# Substitutions in a minibinder against a prolyl 4-hydroxylase domain protein

The surface covered by the binder consisted of a helical stretch of the target, together with nearby loops and strands. The target was a prolyl 4-hydroxylase alpha subunit Fe(2+) 2OG dioxygenase domain-containing protein from Chromatiaceae, and the 68-residue minibinder met it with two helices and loop segments. All structures and binding effects described here were computed and would need confirmation by experiment.

Target sequence: MAVDRSKQKAVDDHDDNLINIAWLPHSDCINRLLASAFVELTDADFKRRSHFIDGRFENLYVEQDRLPGLSSVLQFALNQAGRVLHIEPNRLRIGFWLNAMEPGESTSVHSHEENDELLSGVYYVSVPRKSGNLVFHDGPLPRYFCPKPGMMLFFPPDLPHAVEQNQSKRLRLSVAFNIGLGA

Starting binder sequence: MRGDSDEDAVFEPLNPDELRQLIETIKQKRRDGEIDAEEYRDLMAAVLEELARAEARDRRRRRRRRRR

Backbone model:
Amino acid sequence: MAVDRSKQKAVDDHDDNLINIAWLPHSDCINRLLASAFVELTDADFKRRSHFIDGRFENLYVEQDRLPGLSSVLQFALNQAGRVLHIEPNRLRIGFWLNAMEPGESTSVHSHEENDELLSGVYYVSVPRKSGNLVFHDGPLPRYFCPKPGMMLFFPPDLPHAVEQNQSKRLRLSVAFNIGLGA
Amino acid sequence: MRGDSDEDAVFEPLNPDELRQLIETIKQKRRDGEIDAEEYRDLMAAVLEELARAEARDRRRRRRRRRR
């Protein structure tokens, strides 16, 4: 029996570190397309890379139209962010990048507060078993979370977080994003 | 019971036959009312774009085979 756990993880709206959870409709189809297209990317497809840690770039940047299905992910993110922020989605903009973690890789502690961003989030394409928990460092003890494919998380841009080492034999892939006021 | 392989993406290129099967799945979802017209257009556009890439890969593989 499947139970919707998204509302159980939400704390009341008085908590500064609220995490909002949403599920992308038809994510099985979209994730198959994203994974198929991702494996075909070459160096020429990456317009920028950043966050060089331990011999790799953690953040990978591609044009939105290079990955079939990505537009649906980003539009869903804008719509959900509009609900969370109480702002019309057409007044928002979104910037995104990819996080790809091969077996043995991790993502270092960071936050997304580099600009006047209003909301940050992550959409999960692939999260194999043992591929690493998301770890929030917003208090005296770390909080651990194991997201699922098709899940989209939203959190404050200043919330520090990391991803544990991928101990699986498969790729962990996500689409990270920041949302702010648009032009 | 949910299996990990059923929920996790497979990082292999979809071949044209697999993409054509996905097209038929999307058409069936539209007929059954599981997706609306806008969702159908968006999914179909995405899968057709990937199909064009997959067909191009197959043509390159056939040309390399013939050169052997």

Each candidate was made from the working design, the best obtained up to that point, and compared with it.

## Glutamate 12 to aspartate and arginine 53 to tryptophan

Changing glutamate 12 to aspartate and arginine 53 to tryptophan gave a predicted interface likely worse than the working design's. The binder's loop residue Glu12 had only grazed target Ser36 and Val39, while Arg53, in the second helix, had rested against target Arg66 despite their like charges. The candidate could not be placed reliably, and neither substitution could be singled out.

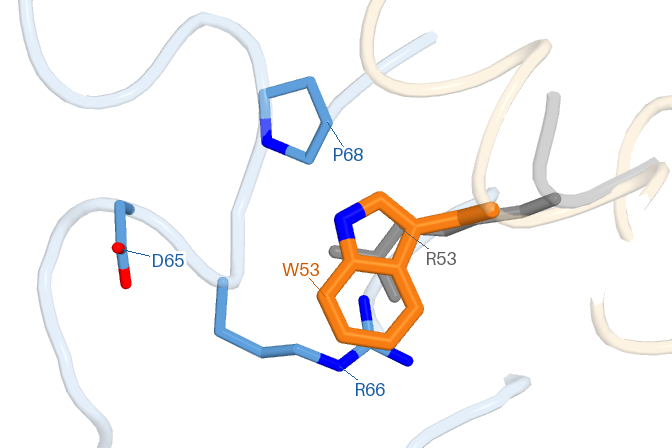
Arginine 53 to tryptophan near target Asp65, Arg66 and Pro68, with the old side chain in gray, the new one in orange and target residues in blue. Each close-up shows one of several predicted models, with close polar atoms joined by dashes; only those that persist from model to model count as bonds in the text.

## Proline 13 to alanine and leucine 14 to tryptophan

With proline 13 changed to alanine and leucine 14 to tryptophan, predicted affinity seemed lower. Binder Pro13 had lain against target Val39 and Glu40, and Leu14 had touched target Ser36 and hydrogen-bonded to it through the backbone. No dependable binding position emerged. Losing proline's rigidity or adding a bulky ring may have unsettled this loop.

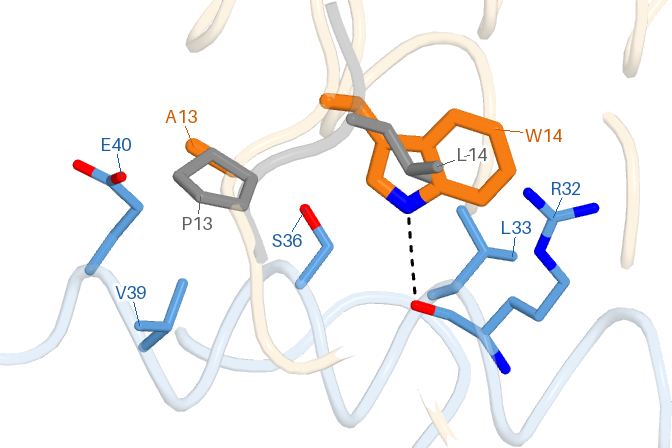
Proline 13 to alanine and leucine 14 to tryptophan beside target Ser36, Val39 and Glu40.

## Glutamate 34 to alanine and leucine 43 to valine

The candidate carrying glutamate 34 to alanine and leucine 43 to valine was inferior to the working design in modelled binding. Binder Glu34, in the loop between the helices, had brushed target His26, and Leu43, in the second helix, had fitted against target His26 and Ile30. The shorter valine may have reached that patch poorly, but the candidate's placement was too uncertain to tell.

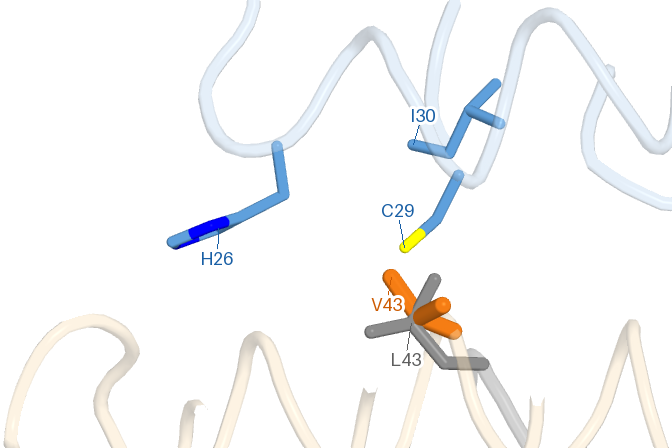
Leucine 43 to valine near target His26, Cys29 and Ile30.

## Leucine 14 to valine

If tested, leucine 14 to valine would be expected to fall behind the working design. Alone, it left the binder without a well-defined position. Valine could in principle have kept the backbone hydrogen bond to target Ser36, so leucine's length and shape probably mattered as well as its hydrophobicity.

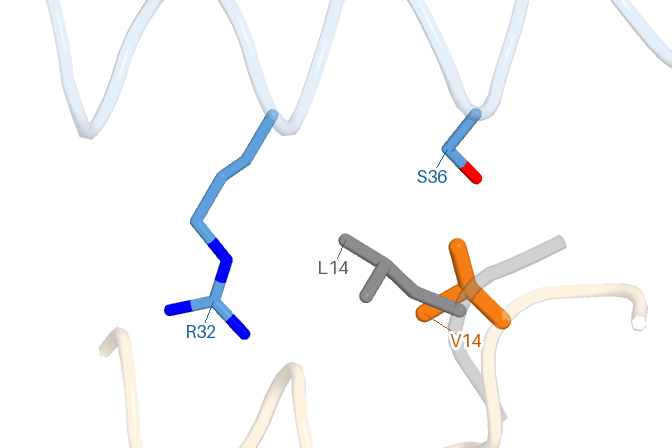
Leucine 14 to valine, laid onto the earlier design's pose, with target Arg32 and Ser36.

## Aspartate 42 to glutamate and leucine 43 to tyrosine

The interface computed for aspartate 42 to glutamate with leucine 43 to tyrosine was likely poorer. Binder Asp42 had made only marginal contact with target Ser72, and the candidate had no trustworthy placement. Tyrosine may have suited target His26 and Ile30 less well than leucine, although the pair did not isolate this.

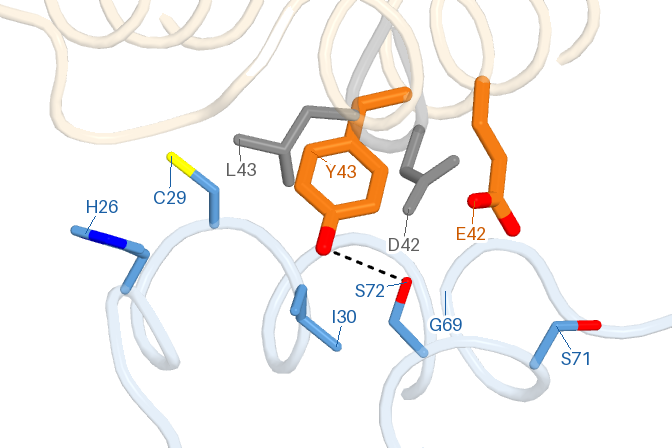
Aspartate 42 to glutamate and leucine 43 to tyrosine near target His26, Ile30 and Ser72.

## Phenylalanine 11 to histidine and glutamate 49 to tyrosine

Changing phenylalanine 11 to histidine and glutamate 49 to tyrosine appeared to lower predicted affinity. The binder's loop residue Phe11 had nestled among target Ala35, Phe38, Ser126, Leu171 and Leu173, while Glu49, in the second helix, had leaned on target Pro68. A polar ring plausibly suited that largely hydrophobic pocket less well, but the complex was too uncertain to show it.

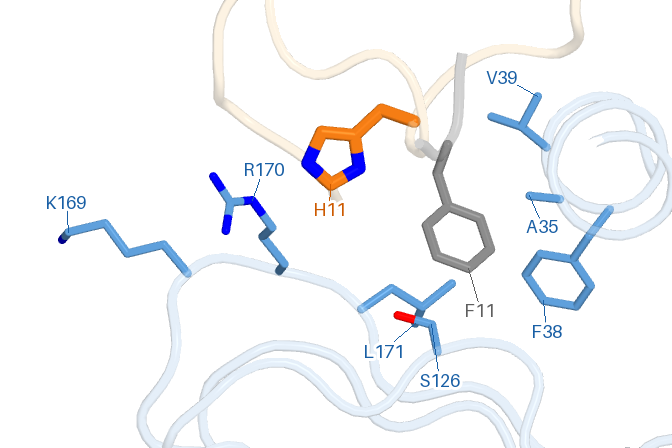
Phenylalanine 11 to histidine, laid onto the earlier design's pose, near target Ala35, Phe38 and Leu171.

## Glycine 3 to phenylalanine and lysine 29 to arginine

Set against the working design, glycine 3 to phenylalanine with lysine 29 to arginine gave superior modelled binding, and both were carried forward. In the binder's first helix, Lys29 had scarcely reached target Cys29, whereas Arg29 formed a hydrogen bond with target His26 and a salt bridge with Asp28. Phe3 skimmed target Arg129, where glycine had made no lasting contact. Arginine's broad, charged tip seemed the likelier contributor, though it was not tested alone.

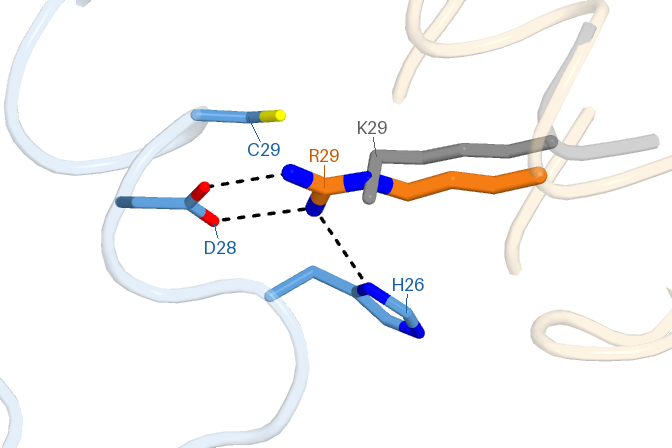
Lysine 29 to arginine beside target His26, Asp28 and Cys29.

## Glutamate 18 to tryptophan and arginine 29 to asparagine

Glutamate 18 to tryptophan with arginine 29 to asparagine would be expected to finish far behind the working design. Binder Glu18, in the first helix, had lightly touched target Arg32, and the candidate had no reliable position. Short, neutral asparagine could not have reproduced the salt bridge to target Asp28, but the tryptophan may also have contributed.

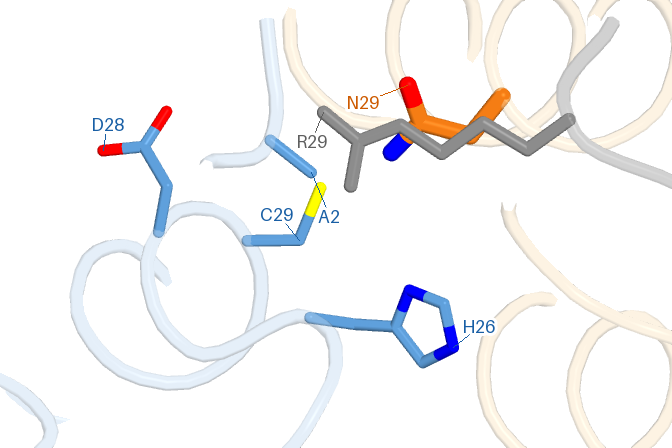
Arginine 29 to asparagine near target His26, Asp28 and Cys29.

## Phenylalanine 11 to arginine and glutamate 49 to arginine

With phenylalanine 11 and glutamate 49 both changed to arginine, the predicted interface was likely worse. Binder Arg11 formed a salt bridge with target Glu102 and lay against Val39 and Leu171, but gave up much of the pocket. Arg49 exchanged contact with target Pro68 for a hydrogen bond to the Asp65 backbone, and binder Arg29 lost its bond to target His26. The new polar contacts apparently did not repay these losses.

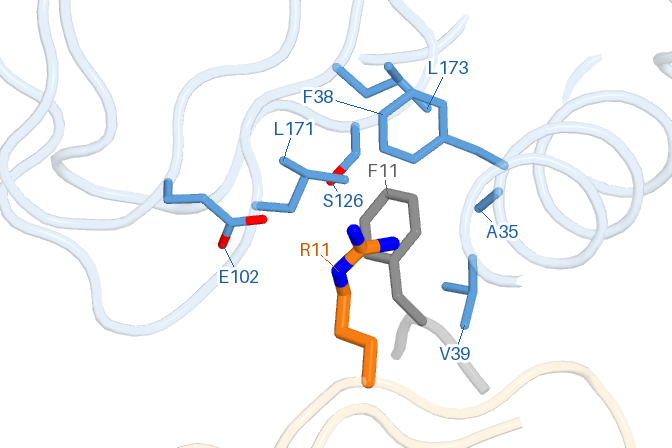
Phenylalanine 11 to arginine among target Phe38, Val39, Glu102 and Leu171.

## Leucine 43 to tyrosine

On its own, leucine 43 to tyrosine seemingly reduced predicted affinity. Binder Tyr43 kept contact with target Ile30 and hydrogen-bonded to the Pro25 backbone, while binder Glu34 settled against target His26. However, hydrogen bonds from binder Arg29 to target His26 and from binder Glu50 to target Ser36 disappeared. With the valine result, this suggested a site sized for leucine.

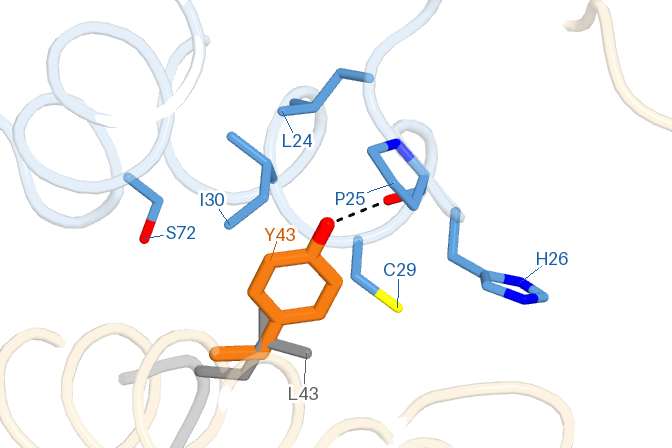
Leucine 43 to tyrosine near target Pro25, His26 and Ile30.

## Aspartate 8 to asparagine and glutamate 49 to glutamine

Aspartate 8 to asparagine with glutamate 49 to glutamine proved superior in modelled binding, and this candidate became the working design. Binder Asp8 had made no stable contact, whereas Asn8 lay along target Ser126, Val127 and Pro128 and hydrogen-bonded to the Val127 backbone. Gln49 stayed against target Pro68 and added a bond to the Asp65 backbone, although binder Arg57 lost its salt bridge to target Glu40. Unlike carboxylates, amides can donate hydrogen bonds to backbone carbonyls, which may explain the gain.

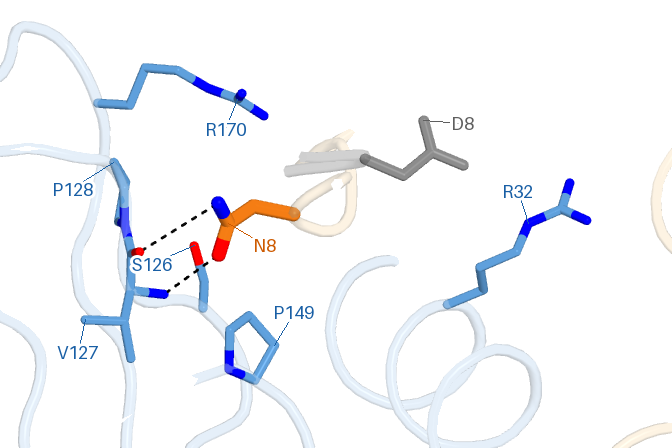
Aspartate 8 to asparagine beside target Ser126, Val127 and Pro128.

## Arginine 2 to serine and glutamine 49 to glutamate

If tested, arginine 2 to serine with glutamine 49 to glutamate should come out roughly level with the working design, which was retained. Binder Ser2 lost arginine's faint contact with target His26, and Glu49 kept target Pro68 but not the bond to Asp65. Unless the two effects cancelled, Asn8 had probably supplied most of the preceding gain.

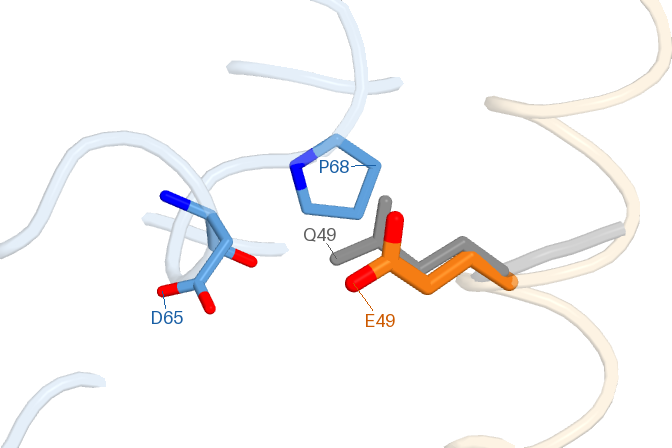
Glutamine 49 to glutamate near target Asp65 and Pro68.

## Glutamate 50 to aspartate

The predicted interface for glutamate 50 to aspartate was likely far worse than the working design's. In the binder's second helix, Asp50 still touched target Leu33 and Pro68 but lost the hydrogen bond to Ser36. Being one carbon shorter, it presumably could not reach the serine hydroxyl. The returning salt bridge between binder Arg57 and target Glu40 did not compensate.

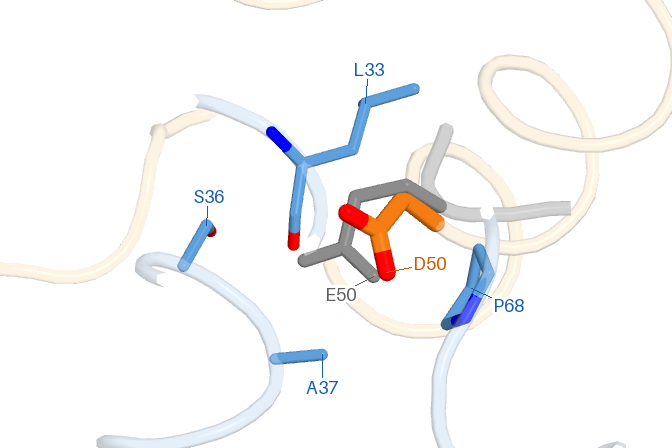
Glutamate 50 to aspartate among target Leu33, Ser36 and Pro68.

## Alanine 9 to glutamine and arginine 53 to glutamine

Predicted affinity appeared much lower with alanine 9 and arginine 53 both changed to glutamine. Binder Gln9 added target Ala35 to alanine's contact with Asn31, but neighbouring Asn8 lost its hold on target Val127. Gln53 no longer met target Arg66, while binder Arg57 regained its salt bridge. The larger residue at position 9 may have displaced the loop, though either substitution could have been responsible.

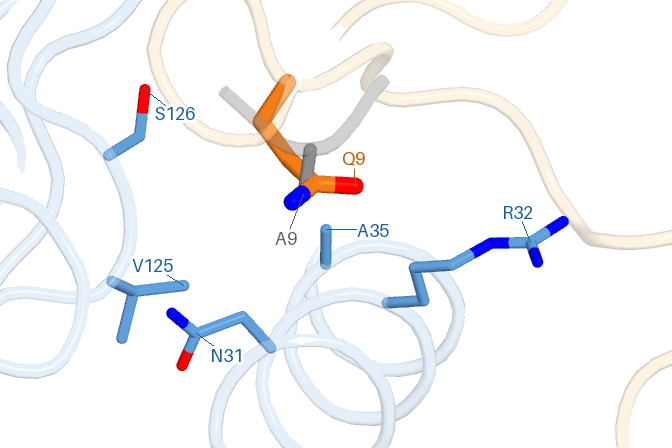
Alanine 9 to glutamine near target Asn31, Ala35 and Ser126.

## Phenylalanine 11 to aspartate

Compared with the working design, phenylalanine 11 to aspartate was inferior in modelled binding. Binder Asp11 traded the pocket for a salt bridge with target Arg170, and the binder shifted. Its Asn8 and Arg29 lost their hydrogen bonds to target Val127 and His26, and although Arg57 paired with target Glu40, binder Glu50 came near that same negative charge. As with histidine and arginine, a polar side chain seemed a poor replacement for a hydrophobic ring.

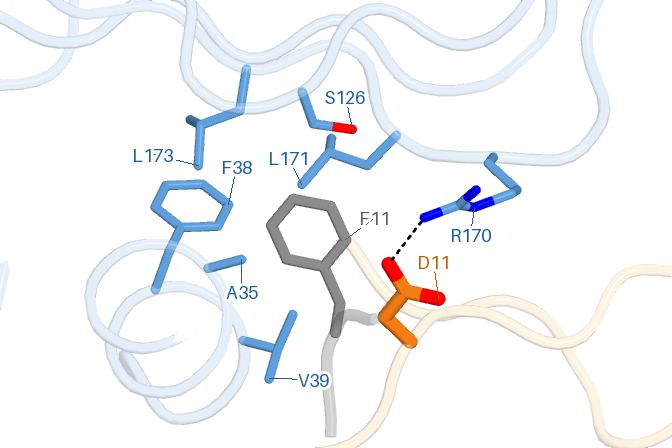
Phenylalanine 11 to aspartate near target Phe38, Arg170 and Leu171.

## Leucine 14 to glutamate and isoleucine 35 to aspartate

Leucine 14 to glutamate with isoleucine 35 to aspartate would be expected to trail the working design by a wide margin. The binder moved, and Glu14 merely grazed target Gln75, where leucine had engaged Arg32 and Ser36. Asp35, between the helices, lost isoleucine's contact with target His26. Binder Asn8 and Phe11 also parted from target Val127 and Phe38, respectively. Placing charges at two hydrophobic contact points probably undermined the fit.

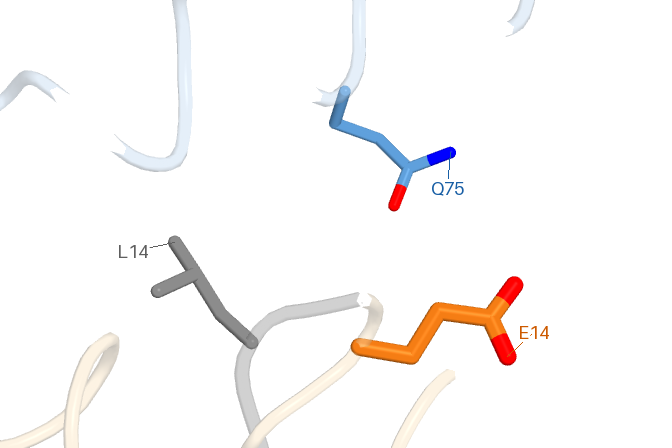
Leucine 14 to glutamate, with the old binder laid onto the new pose and target Gln75 drawn.

## Valine 10 to isoleucine and glutamate 12 to glutamine

Valine 10 to isoleucine with glutamate 12 to glutamine gave a computed interface that was likely poorer. Binder Ile10 sat more firmly against target Ala35, and Gln12 remained marginal at target Ser36 and Val39. Binder Asn8, however, again lost its packing and hydrogen bond at target Val127, suggesting that this contact was sensitive to nearby changes.

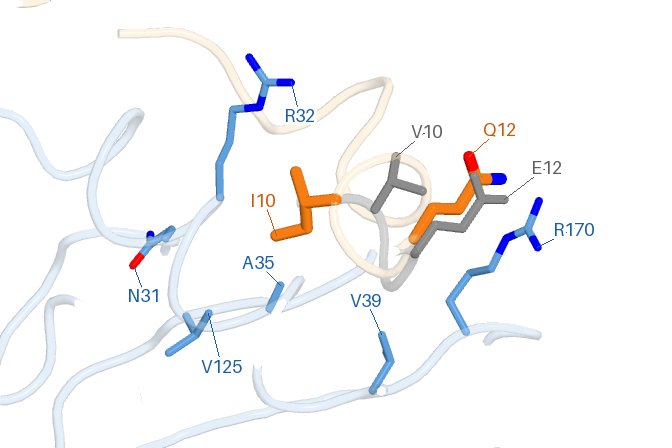
Valine 10 to isoleucine and glutamate 12 to glutamine near target Ala35 and Val39.

## Isoleucine 35 to leucine

Isoleucine 35 to leucine seemingly raised predicted affinity, and it was carried forward. Both binder side chains rested against target His26, so the contacts did not explain the gain. Leucine's different branching may have fitted the ring better.

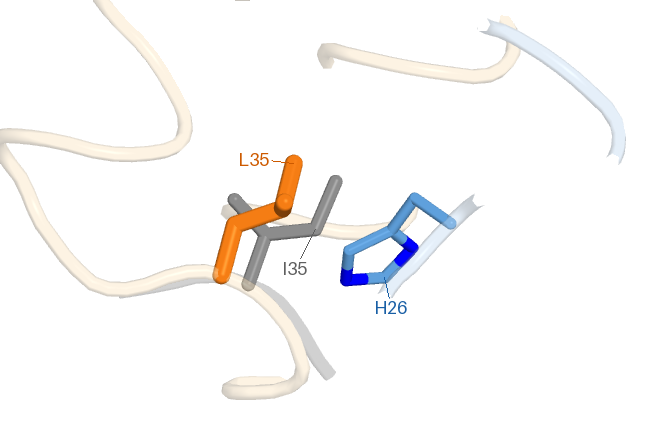
Isoleucine 35 to leucine against target His26.

## The resulting design

The last candidate was the best overall, with a confidently modelled interface and far better predicted binding than the starting design. It carried Phe3, Asn8, Arg29, Leu35 and Gln49.

Final binder sequence: MRFDSDENAVFEPLNPDELRQLIETIKQRRRDGELDAEEYRDLMAAVLQELARAEARDRRRRRRRRRR

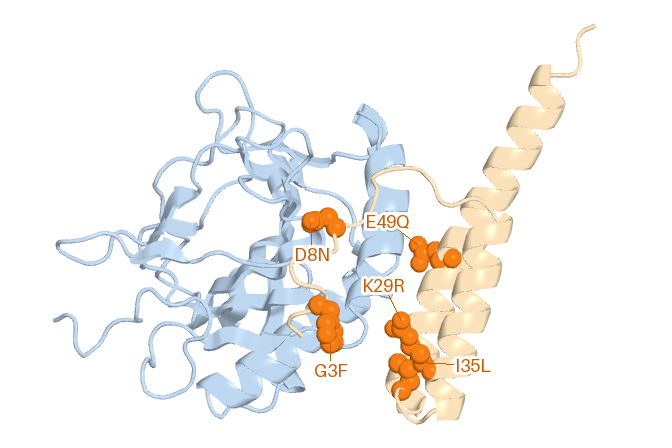
The whole final complex, with the target in pale blue, the binder in pale orange and side chains that differ from the start as orange spheres.

## What the predictions favored

The predictions favored a hydrophobic ring at binder position 11, in the pocket around target Phe38, Leu171 and Leu173. They preferred leucine at binder position 14 against target Arg32 and Ser36, at 35 against His26, and at 43 against Cys29 and Ile30. Binder Pro13, Leu22 and Val47 supplied further packing, though none was varied alone.

Among polar contacts, they favored glutamate at binder position 50, long enough to reach target Ser36. With less direct evidence, they supported arginine at 29 for target His26 and Asp28, and asparagine at 8 for the Val127 backbone. Position 49 appeared to accept glutamine or glutamate.

The predictions argued against polar or charged residues at position 11, against shortening Glu50, and against changing the size of Leu14 or Leu43. Paired substitutions also counselled caution in enlarging positions 9 and 10 or replacing Arg53. A new salt bridge or hydrogen bond was not favored when it came at the cost of established contacts.